# Editing a minibinder against a TetR-family regulator

The target was a putative TetR-family transcriptional regulator from Actinomycetes: MGRWTPNARGRLETAALELYDEHGYDQVTVTQIAECAGLTERTYFRHFADKREVLFGGSQLLHDHLVQRVTDAPPSAAPWAAVTAALSTAGDVFPADRESSRQRQRVITAHPGLLERELIKLASLSEALADALQRRGVPARTARLTADTAIAVFKAAFARWLETPEQPDFATLVREASEEQRAVVGG

The starting design was a 63-residue minibinder: MNLSRYTPAERLLVLFAIYTDPEQSEDPIRQAEKLGMTGEEARAFLERARREYPRRPPRRFHF

Computed backbone of the complex, before any changes:
């Protein structure tokens, strides 16, 4: 038989997203998500620690991906070049269709607890990027500033990427946002 | 996607159409039957769902 996309995890993620978007985060139970996916509550908790975490599996993939890209950047790359090259690859771990990402953002921004979790994840990503830069020999203050600026660029590019399916690929939007950031700083 | 237009059995079958899990021993037709579809209806619906909803690649982190 042909290539498969096996994923009980994916069924749970999509089921949760659809139910949260349709009914509101607070109105949906893990049991309902599992049943929608043709699975059990026990199977859900095998994949996710709690009701929130089903929305944040992609955040961990992005985190690990970007840290790896900065770590593997050419030894001679300047800090900003290393981090923007890494950011330019972030689209590789996004869902294939942008509508799933829009749906996720709707759910997250509608609920303060989820938004807090998202912001904490972005702050943790910034710390991880700064750590990766420091391991490359970048002084701590420069690494922190570079990483925080990288998160600002990422957020701007991601907001644009979500606007319409006609937007350029994510790498293009990162380059554009990076150029805009340079203009803001007076460069 | 908008799954709210579907019954519970139909939603389950759409998710199976999109996310095939060859390591699962689950039978989506039997599961749909527990939710009120006949086997014939479930098979027909699953086939239509496979045409309407392309298989999604797994989230990949290998490059």
């Amino acid at each position: 038989m042909g290539r498969w996309t096996p994923n009980a995890r994916g069924r749970l993620e999509t089921a949760a997203l659809e139910l949260y978007d349709e009914h509101g985060y607070d109105q949906v139970t893990v049991t309902q998500i599992a049943e929608c996916a043709g699975l059990t509550e026990r199977t859900y908790f095998r994949h996710f620690a709690d009701k929130r975490e089903v929305l944040f599996g992609g955040s961990q993939l992005l985190h690990d991906h970007l840290v790896q890209r900065v770590t593997d950047a050419p030894p001679s790359a300047a800090p900003w070049a290393a981090v923007t090259a890494a950011l330019s690859t972030a689209g590789d771990v996004f869902p294939a269709d942008r509508e799933s990402s829009r749906q996720r953002q709707r759910v997250i921004t509608a609920h303060p607890g989820l938004l807090e979790r998202e912001l904490i994840k972005l702050a943790s990503l910034s710390e991880a990027l700064a750590d990766a830069l420091q391991r490359r020999g970048v002084p701590a203050r420069t690494a922190r500033l570079t990483a925080d600026t990288a998160i600002a660029v990422f957020k701007a590019a991601f907001a644009r990427w979500l606007e319409t399916p006609e937007q350029p690929d994510f790498a293009t939007l990162v380059r554009e946002a990076s150029e805009e950031q340079r203009a803001v700083v007076g460069g | 996607m908008n799954l709210s237009r579907y019954t519970p059995a139909e939603r389950l079958l759409v998710l199976f159409a999109i996310y095939t899990d060859p390591e699962q021993s689950e039978d989506p037709i039997r599961q749909a039957e527990k939710l009120g579809m006949t086997g014939e209806e479930a098979r027909a619906f699953l086939e239509r769902a496979r045409r309407e909803y392309p298989r999604r690649p797994p989230r990949r982190f290998h490059f």

The site included a loop at target Pro6 and Asn7, a helical stretch from Gly10 to Glu22, and residues Glu35 to Gly38. It continued across a largely hydrophobic area around target Leu61, Leu62, Val93, Phe94 and Phe154, bordered by Ser101 and Arg104.

All structures and binding effects here, however plausible, were computed rather than measured. Each mutant was compared with the parent, the best design up to that point.

## S4D and P58K

These edits put charges into two binder loops. The starting design had no reliable pose, so neither Ser4 nor Pro58 had known partners. The pair was predicted to be detrimental to binding and was dropped. The mutant had no dependable pose either, leaving no contacts to explain why.

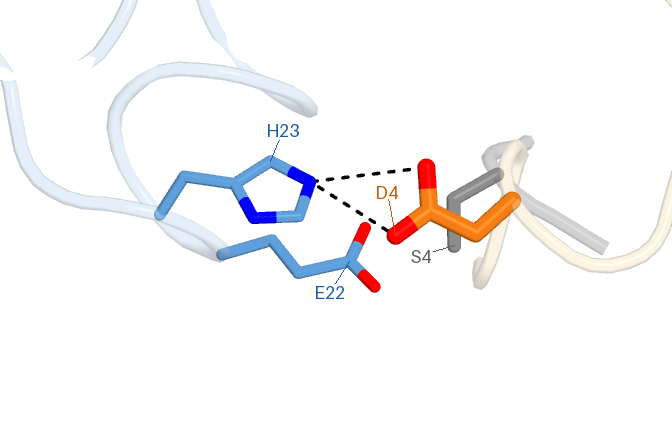
S4D near target Glu22 and His23, with the old side chain gray, the new one orange and target residues blue. Throughout, dashed lines are the polar contacts of just the one model drawn; only those that persist from model to model count as bonds in the text.

## Y19H

Binder Tyr19 sat in helix 1, likewise without assignable contacts. Introducing histidine gave far tighter predicted binding, and this mutant became the parent.

His19 packed against target Asn7, Gly10, Arg11 and Thr14. Its side chain hydrogen-bonded to Asn7, Thr14 and the Gly10 backbone, and its own backbone also bonded to Asn7. A compact ring whose nitrogens can donate and accept hydrogen bonds probably suited this polar niche better than the longer tyrosine.

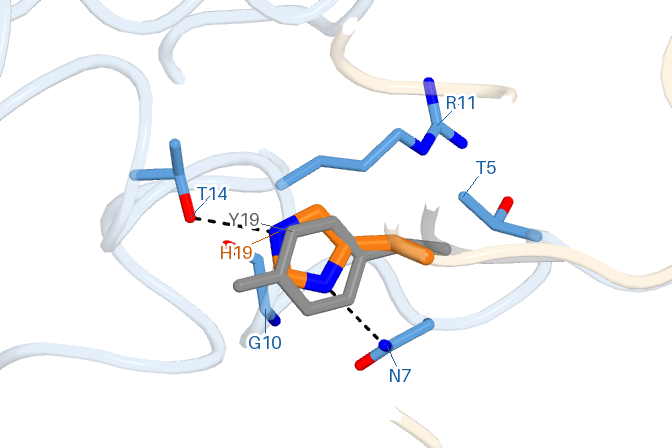
Y19H with target Asn7, Gly10, Arg11 and Thr14.

## M1H and F63Q

These edits changed both ends of the binder. Met1 had grazed target Thr14, Glu18 and Gln103, while Phe63 had no lasting partner. Together they lowered predicted affinity sharply and were discarded.

The pose shifted, with His1 just reaching target Glu18 and Gln103, and Gln63 brushing Asn7 through Gly10. Such faint contacts did not explain the loss.

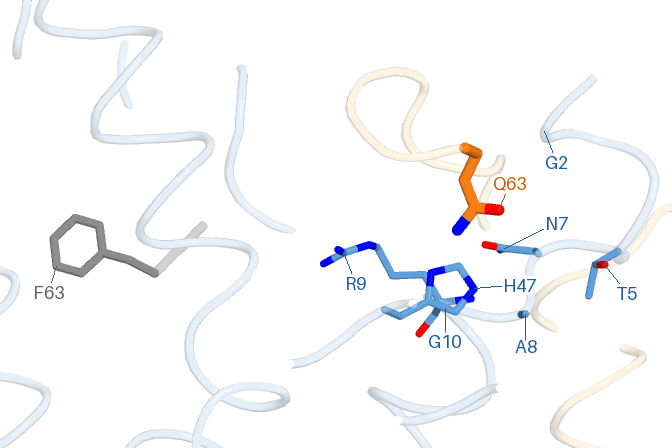
F63Q with target Asn7, Ala8, Arg9 and Gly10.

## L12Y, F61I and H62Y

Binder Leu12, in helix 1, had skimmed target Glu35 through Gly38. In the C-terminal tail, Phe61 lightly touched target Leu61 and Val93, and His62 held nothing steadily. Relative to the parent, the trio was predicted to be very harmful to binding and was rejected.

Tyr12 packed on target Gly38, Ile61 lost touch and Tyr62 grazed Glu13. Binder Leu15 gained target Arg11, but Leu3, Phe16 and Thr20 lost their holds on target Glu18, Arg11 and Pro6. The bulkier Tyr12 may have unsettled helix 1, though it was never tested alone.

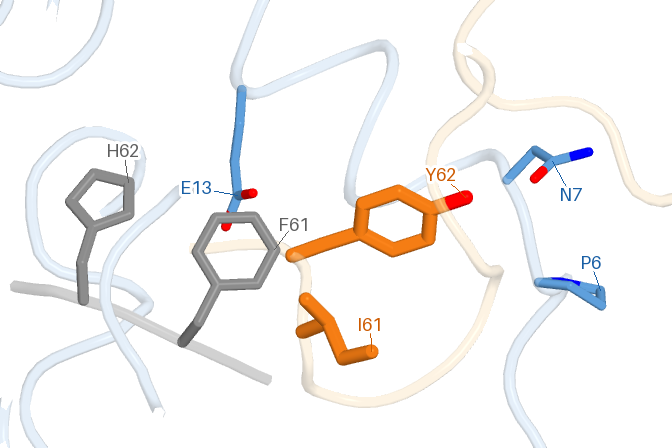
F61I and H62Y with target Pro6, Asn7 and Glu13.

## L35R and H62N

Neither binder Leu35, in helix 2, nor His62 had a persistent target contact. With both replaced, modelled binding was tighter, and the pair was carried forward.

Arg35 formed a salt bridge with target Glu35 and a hydrogen bond to its backbone. Asn62 bonded to the backbones of target Leu55 and Ser59, and binder Gln31 gained a bond to the target Gly38 backbone. Two idle positions had become plausible anchors, although their shares of the gain could not be separated.

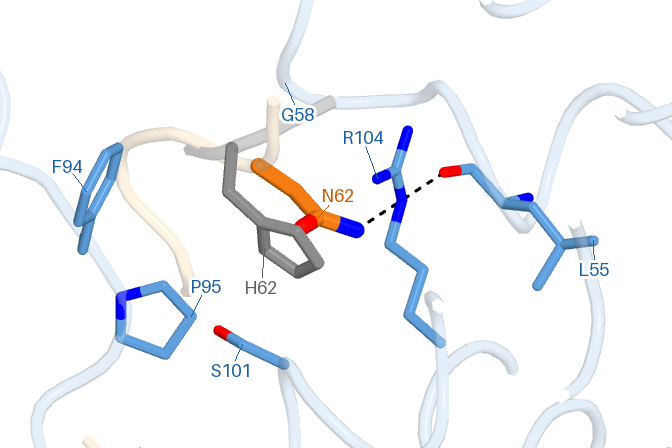
H62N with target Leu55, Gly58, Phe94, Pro95, Ser101 and Arg104.

## R56L, R59I and F63Y

In the new parent's tail, Arg56 and Arg59 formed salt bridges with target Asp97 and Glu13. Phe63 now packed against target Leu62, Leu122 and Phe154, with its backbone bonded to Arg104. The three edits cut predicted affinity severely and were not kept.

No trustworthy pose remained. Losing the salt bridges or pushing a hydroxyl into hydrophobic surroundings could each have contributed.

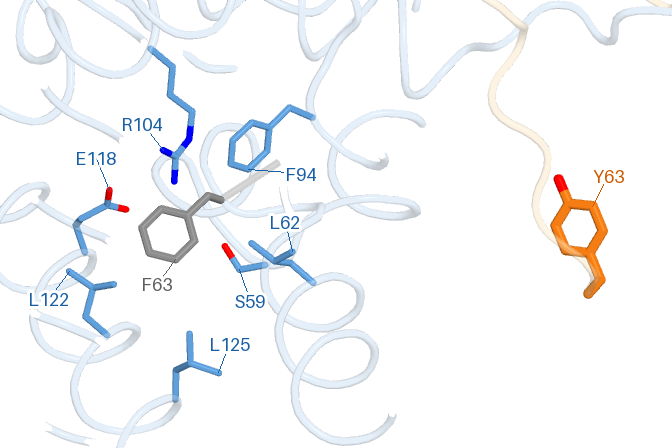
F63Y with target Leu62, Phe94, Arg104 and Leu122.

## H19F, F61Y and N62H

Binder His19 occupied its polar niche, Phe61 lay against target Leu61, Leu62, His65 and Val93, and Asn62 held the target backbone. This combination was predicted to be strongly detrimental, so the parent stayed.

Phe19 kept the packing and the backbone bond to target Asn7 but could make no side-chain hydrogen bonds. Tyr61 and His62 both disengaged, and smaller contacts rearranged elsewhere. Ring packing alone may not have sufficed at position 19, but the loss of the tail contacts was an equally reasonable explanation.

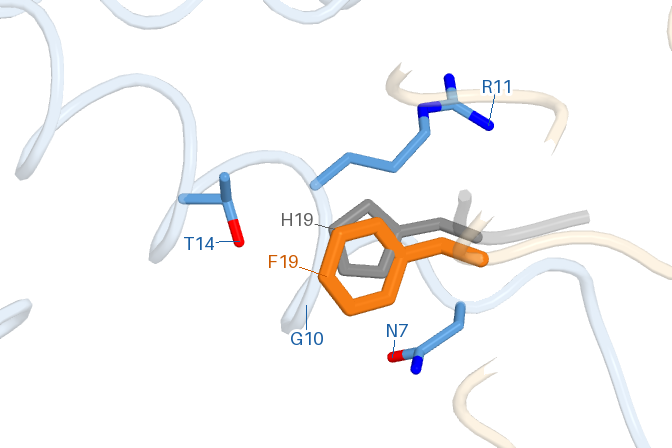
H19F with target Asn7, Gly10, Arg11 and Thr14.

## H19D and T20D

Beside His19 and its hydrogen-bond network, binder Thr20 rested on target Pro6. Introducing two aspartates gave much looser predicted binding, and both were dropped.

The model could no longer place the binder with confidence. Although target Arg11 offered a nearby positive charge, aspartate probably could not replace histidine's ring or its ability to donate hydrogen bonds.

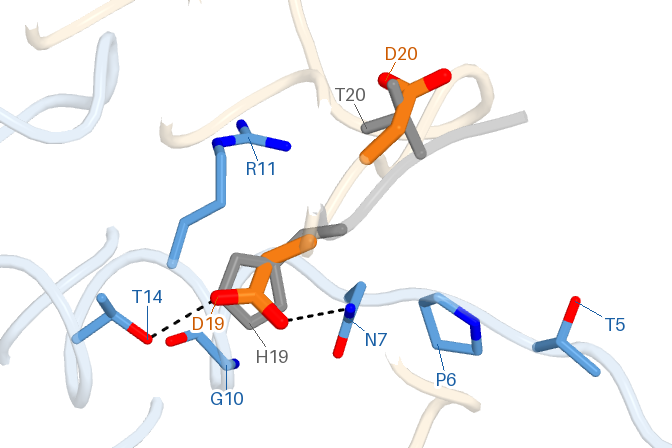
H19D and T20D with target Pro6, Asn7, Gly10, Arg11 and Thr14.

## R35I and N62T

Binder Arg35 had gripped target Glu35, and Asn62 the backbones of target Leu55 and Ser59. These edits reduced computed affinity greatly and were set aside.

The pose moved. Ile35 had no steady partner, Thr62 only brushed target Leu61, and binder Leu3 and Gln31 let go of target Glu18 and Gly38. Isoleucine cannot form a salt bridge, and branched threonine may have fitted the tail less well than asparagine.

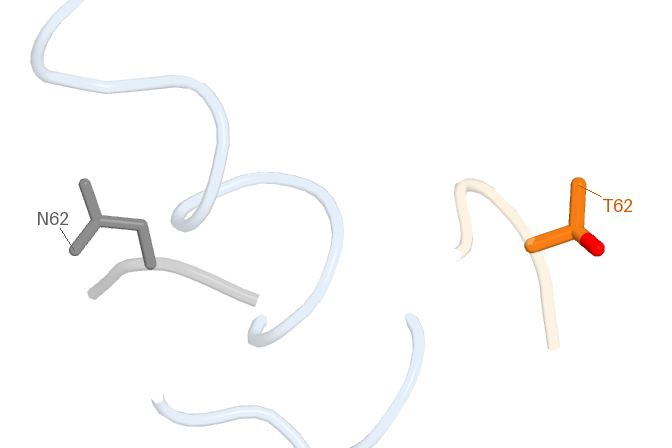
R35I and N62T were made together; this view shows N62T, with no target residue close enough to draw.

## F16R and F63S

Binder Phe16, in helix 1, had packed on target Arg11, and Phe63 against the hydrophobic area. Relative to the parent, the pair was expected to damage binding badly, and it was abandoned.

No reliable pose emerged. Arg16 would presumably have faced a like charge, while Ser63 offered little to fill the space left by the ring.

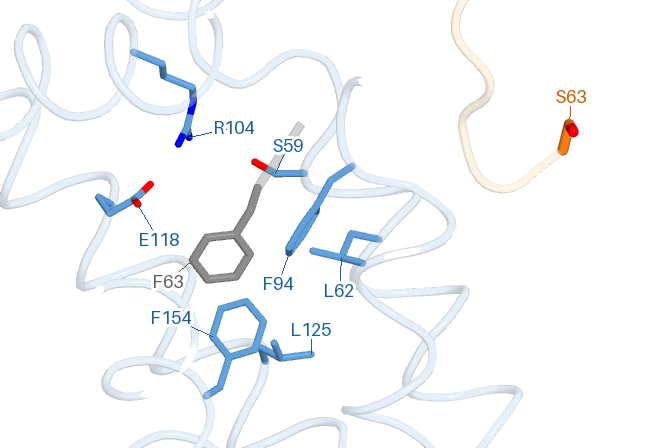
F63S with target Leu62, Phe94, Arg104 and Phe154.

## Q31A and R35V

On helix 2, binder Gln31 had packed on target Gly38 and bonded to its backbone, while Arg35 paired with target Glu35. With both shortened, predicted binding was far looser, and the parent was retained.

Neither new residue held the target. The pose shifted, and although binder Leu15 gained target Arg11, His19 lost a hydrogen bond to target Asn7 and Thr20 left Pro6. Helix 2 apparently needed long polar side chains to reach its partners.

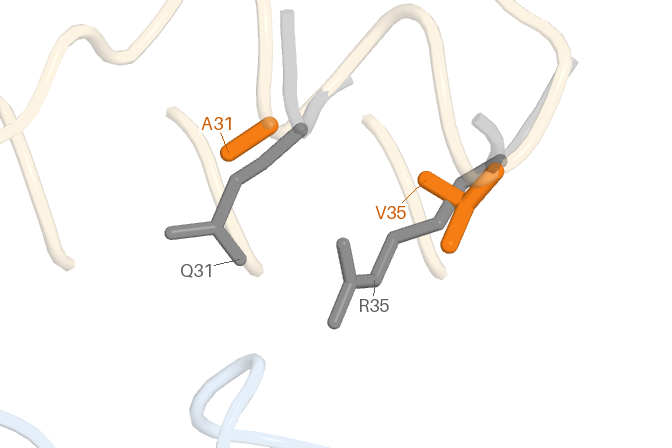
R35V and Q31A, with no target residue close enough to draw.

## Q24M

Binder Gln24 lay in the loop after helix 1, without a stable contact. This single edit lowered predicted affinity sharply and was rejected.

Met24 packed on target Trp4, a seemingly sensible hydrophobic pairing, so the contacts did not account for the result.

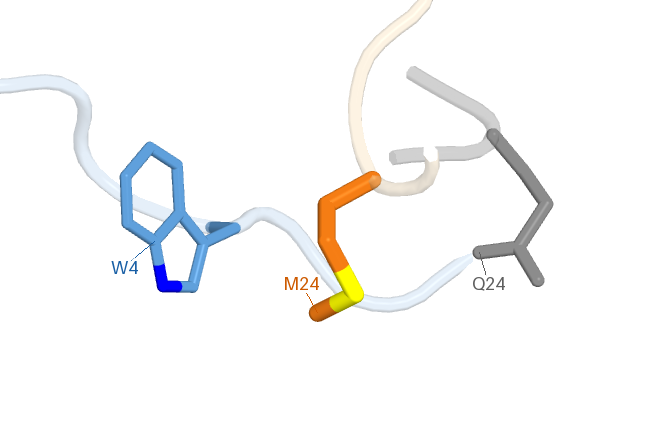
Q24M with target Trp4.

## M1V, R59N and F61V

Binder Met1 had grazed target Thr14, Glu18, Glu99 and Gln103. Arg59 paired with target Glu13, and Phe61 covered target Leu61, Leu62, His65 and Val93. The trio was predicted to benefit binding, and this mutant became the parent.

Val1 packed on target Glu18 and bonded through its backbone to Glu18 and Gln103. Asn59 gave up the salt bridge and only skimmed target Leu61 and Val93. Val61 packed on target Gly58 and Leu61 and made a backbone-to-backbone bond with Val93. Binder Arg60 newly engaged target Gly91 and Asp92. Smaller side chains may have let the tail lie closer to the target backbone.

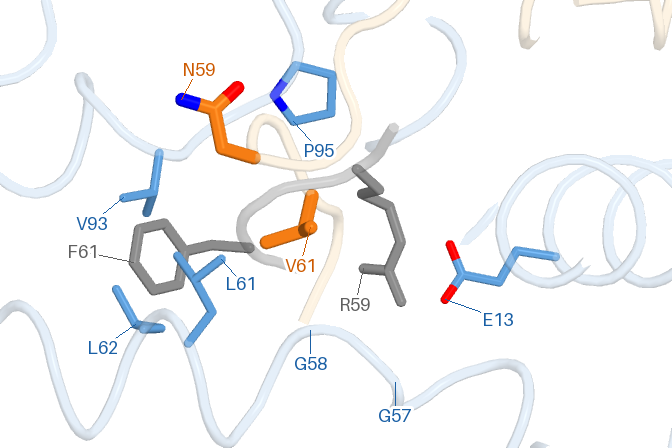
F61V and R59N with target Glu13, Gly58, Leu61 and Val93.

## S4R, N59R and V61F

Binder Ser4 had packed on target Glu22, Asn59 was barely engaged, and Val61 was bonded to target Val93. Introducing Arg4 while restoring the earlier tail residues gave looser modelled binding, so the edits were dropped.

Arg4 kept the packing and bonded to the target Asp21 backbone, but Arg59 found no partner. Phe61 packed on target Leu61, Leu62 and Val93 without the backbone bond. Binder Arg60 lost its bonds to target Gly91 and Asp92, and Val1 its bond to Gln103. This fitted the idea that backbone hydrogen bonds mattered more here than bulk.

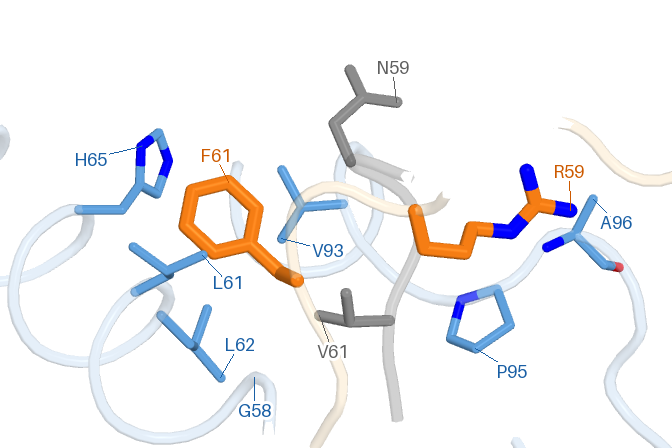
V61F and N59R with target Gly58, Leu61, Leu62 and Val93.

## T20E

Binder Thr20 now only brushed target Pro6. Glutamate left predicted affinity about unchanged and was not adopted.

Glu20 packed on target Pro6 and Asn7 and formed a salt bridge with Arg11. The cost of stripping water from the charges may have cancelled the gain.

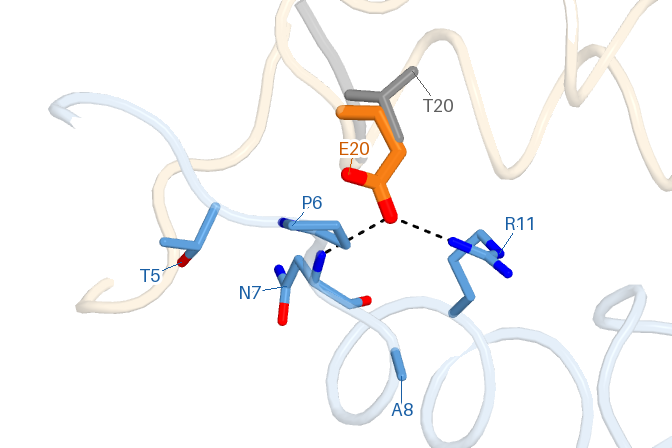
T20E with target Pro6, Asn7 and Arg11.

## E40A

Binder Glu40, in helix 3, had no regular target partner. The edit was predicted to be roughly neutral for binding, and the parent stood. Ala40 made no steady contact either, consistent with a position outside the interface.

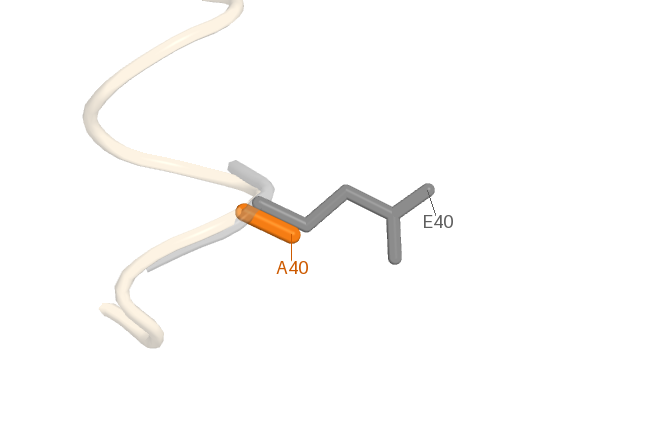
E40A, with no target residue close enough to draw.

## What this target wants from a binder

The best design carried M1V, Y19H, L35R, R59N, F61V and H62N. It had a confidently modelled interface and far better predicted binding than the start: VNLSRYTPAERLLVLFAIHTDPEQSEDPIRQAEKRGMTGEEARAFLERARREYPRRPPNRVNF

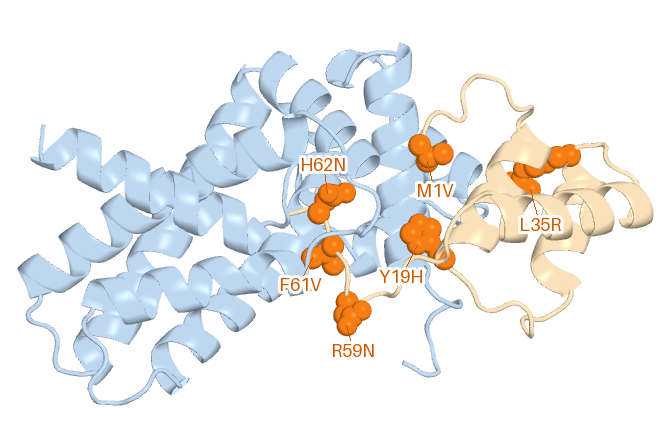
The whole final complex, with the target pale blue, the binder pale orange and the side chains that differ from the start as orange spheres.

The predictions favored histidine at binder position 19, the only gain traced to a single edit, where it combined ring packing with hydrogen bonds around target Asn7 and Thr14. Nearby, hydrophobic Leu15 and Phe16 packed on target Arg11. Long polar Gln31 and Arg35 reached target Gly38 and Glu35, while binder Val1, Leu3 and Arg11 held the acidic target residues Glu18 and Glu22.

In the tail, the models favored Arg60 and a small Val61 bonding to the target backbone between Gly91 and Phe94. Asn62 supplied a compact amide for target Ser100 and Ser101, and Phe63 a nonpolar ring against target Leu62, Phe94, Phe154 and Phe158.

Mostly on the evidence of combined edits, the predictions argued against replacing His19, making position 35 hydrophobic or adding polarity at 63. They also disfavored methionine at 24, and showed that an added contact, even a salt bridge, need not improve a design.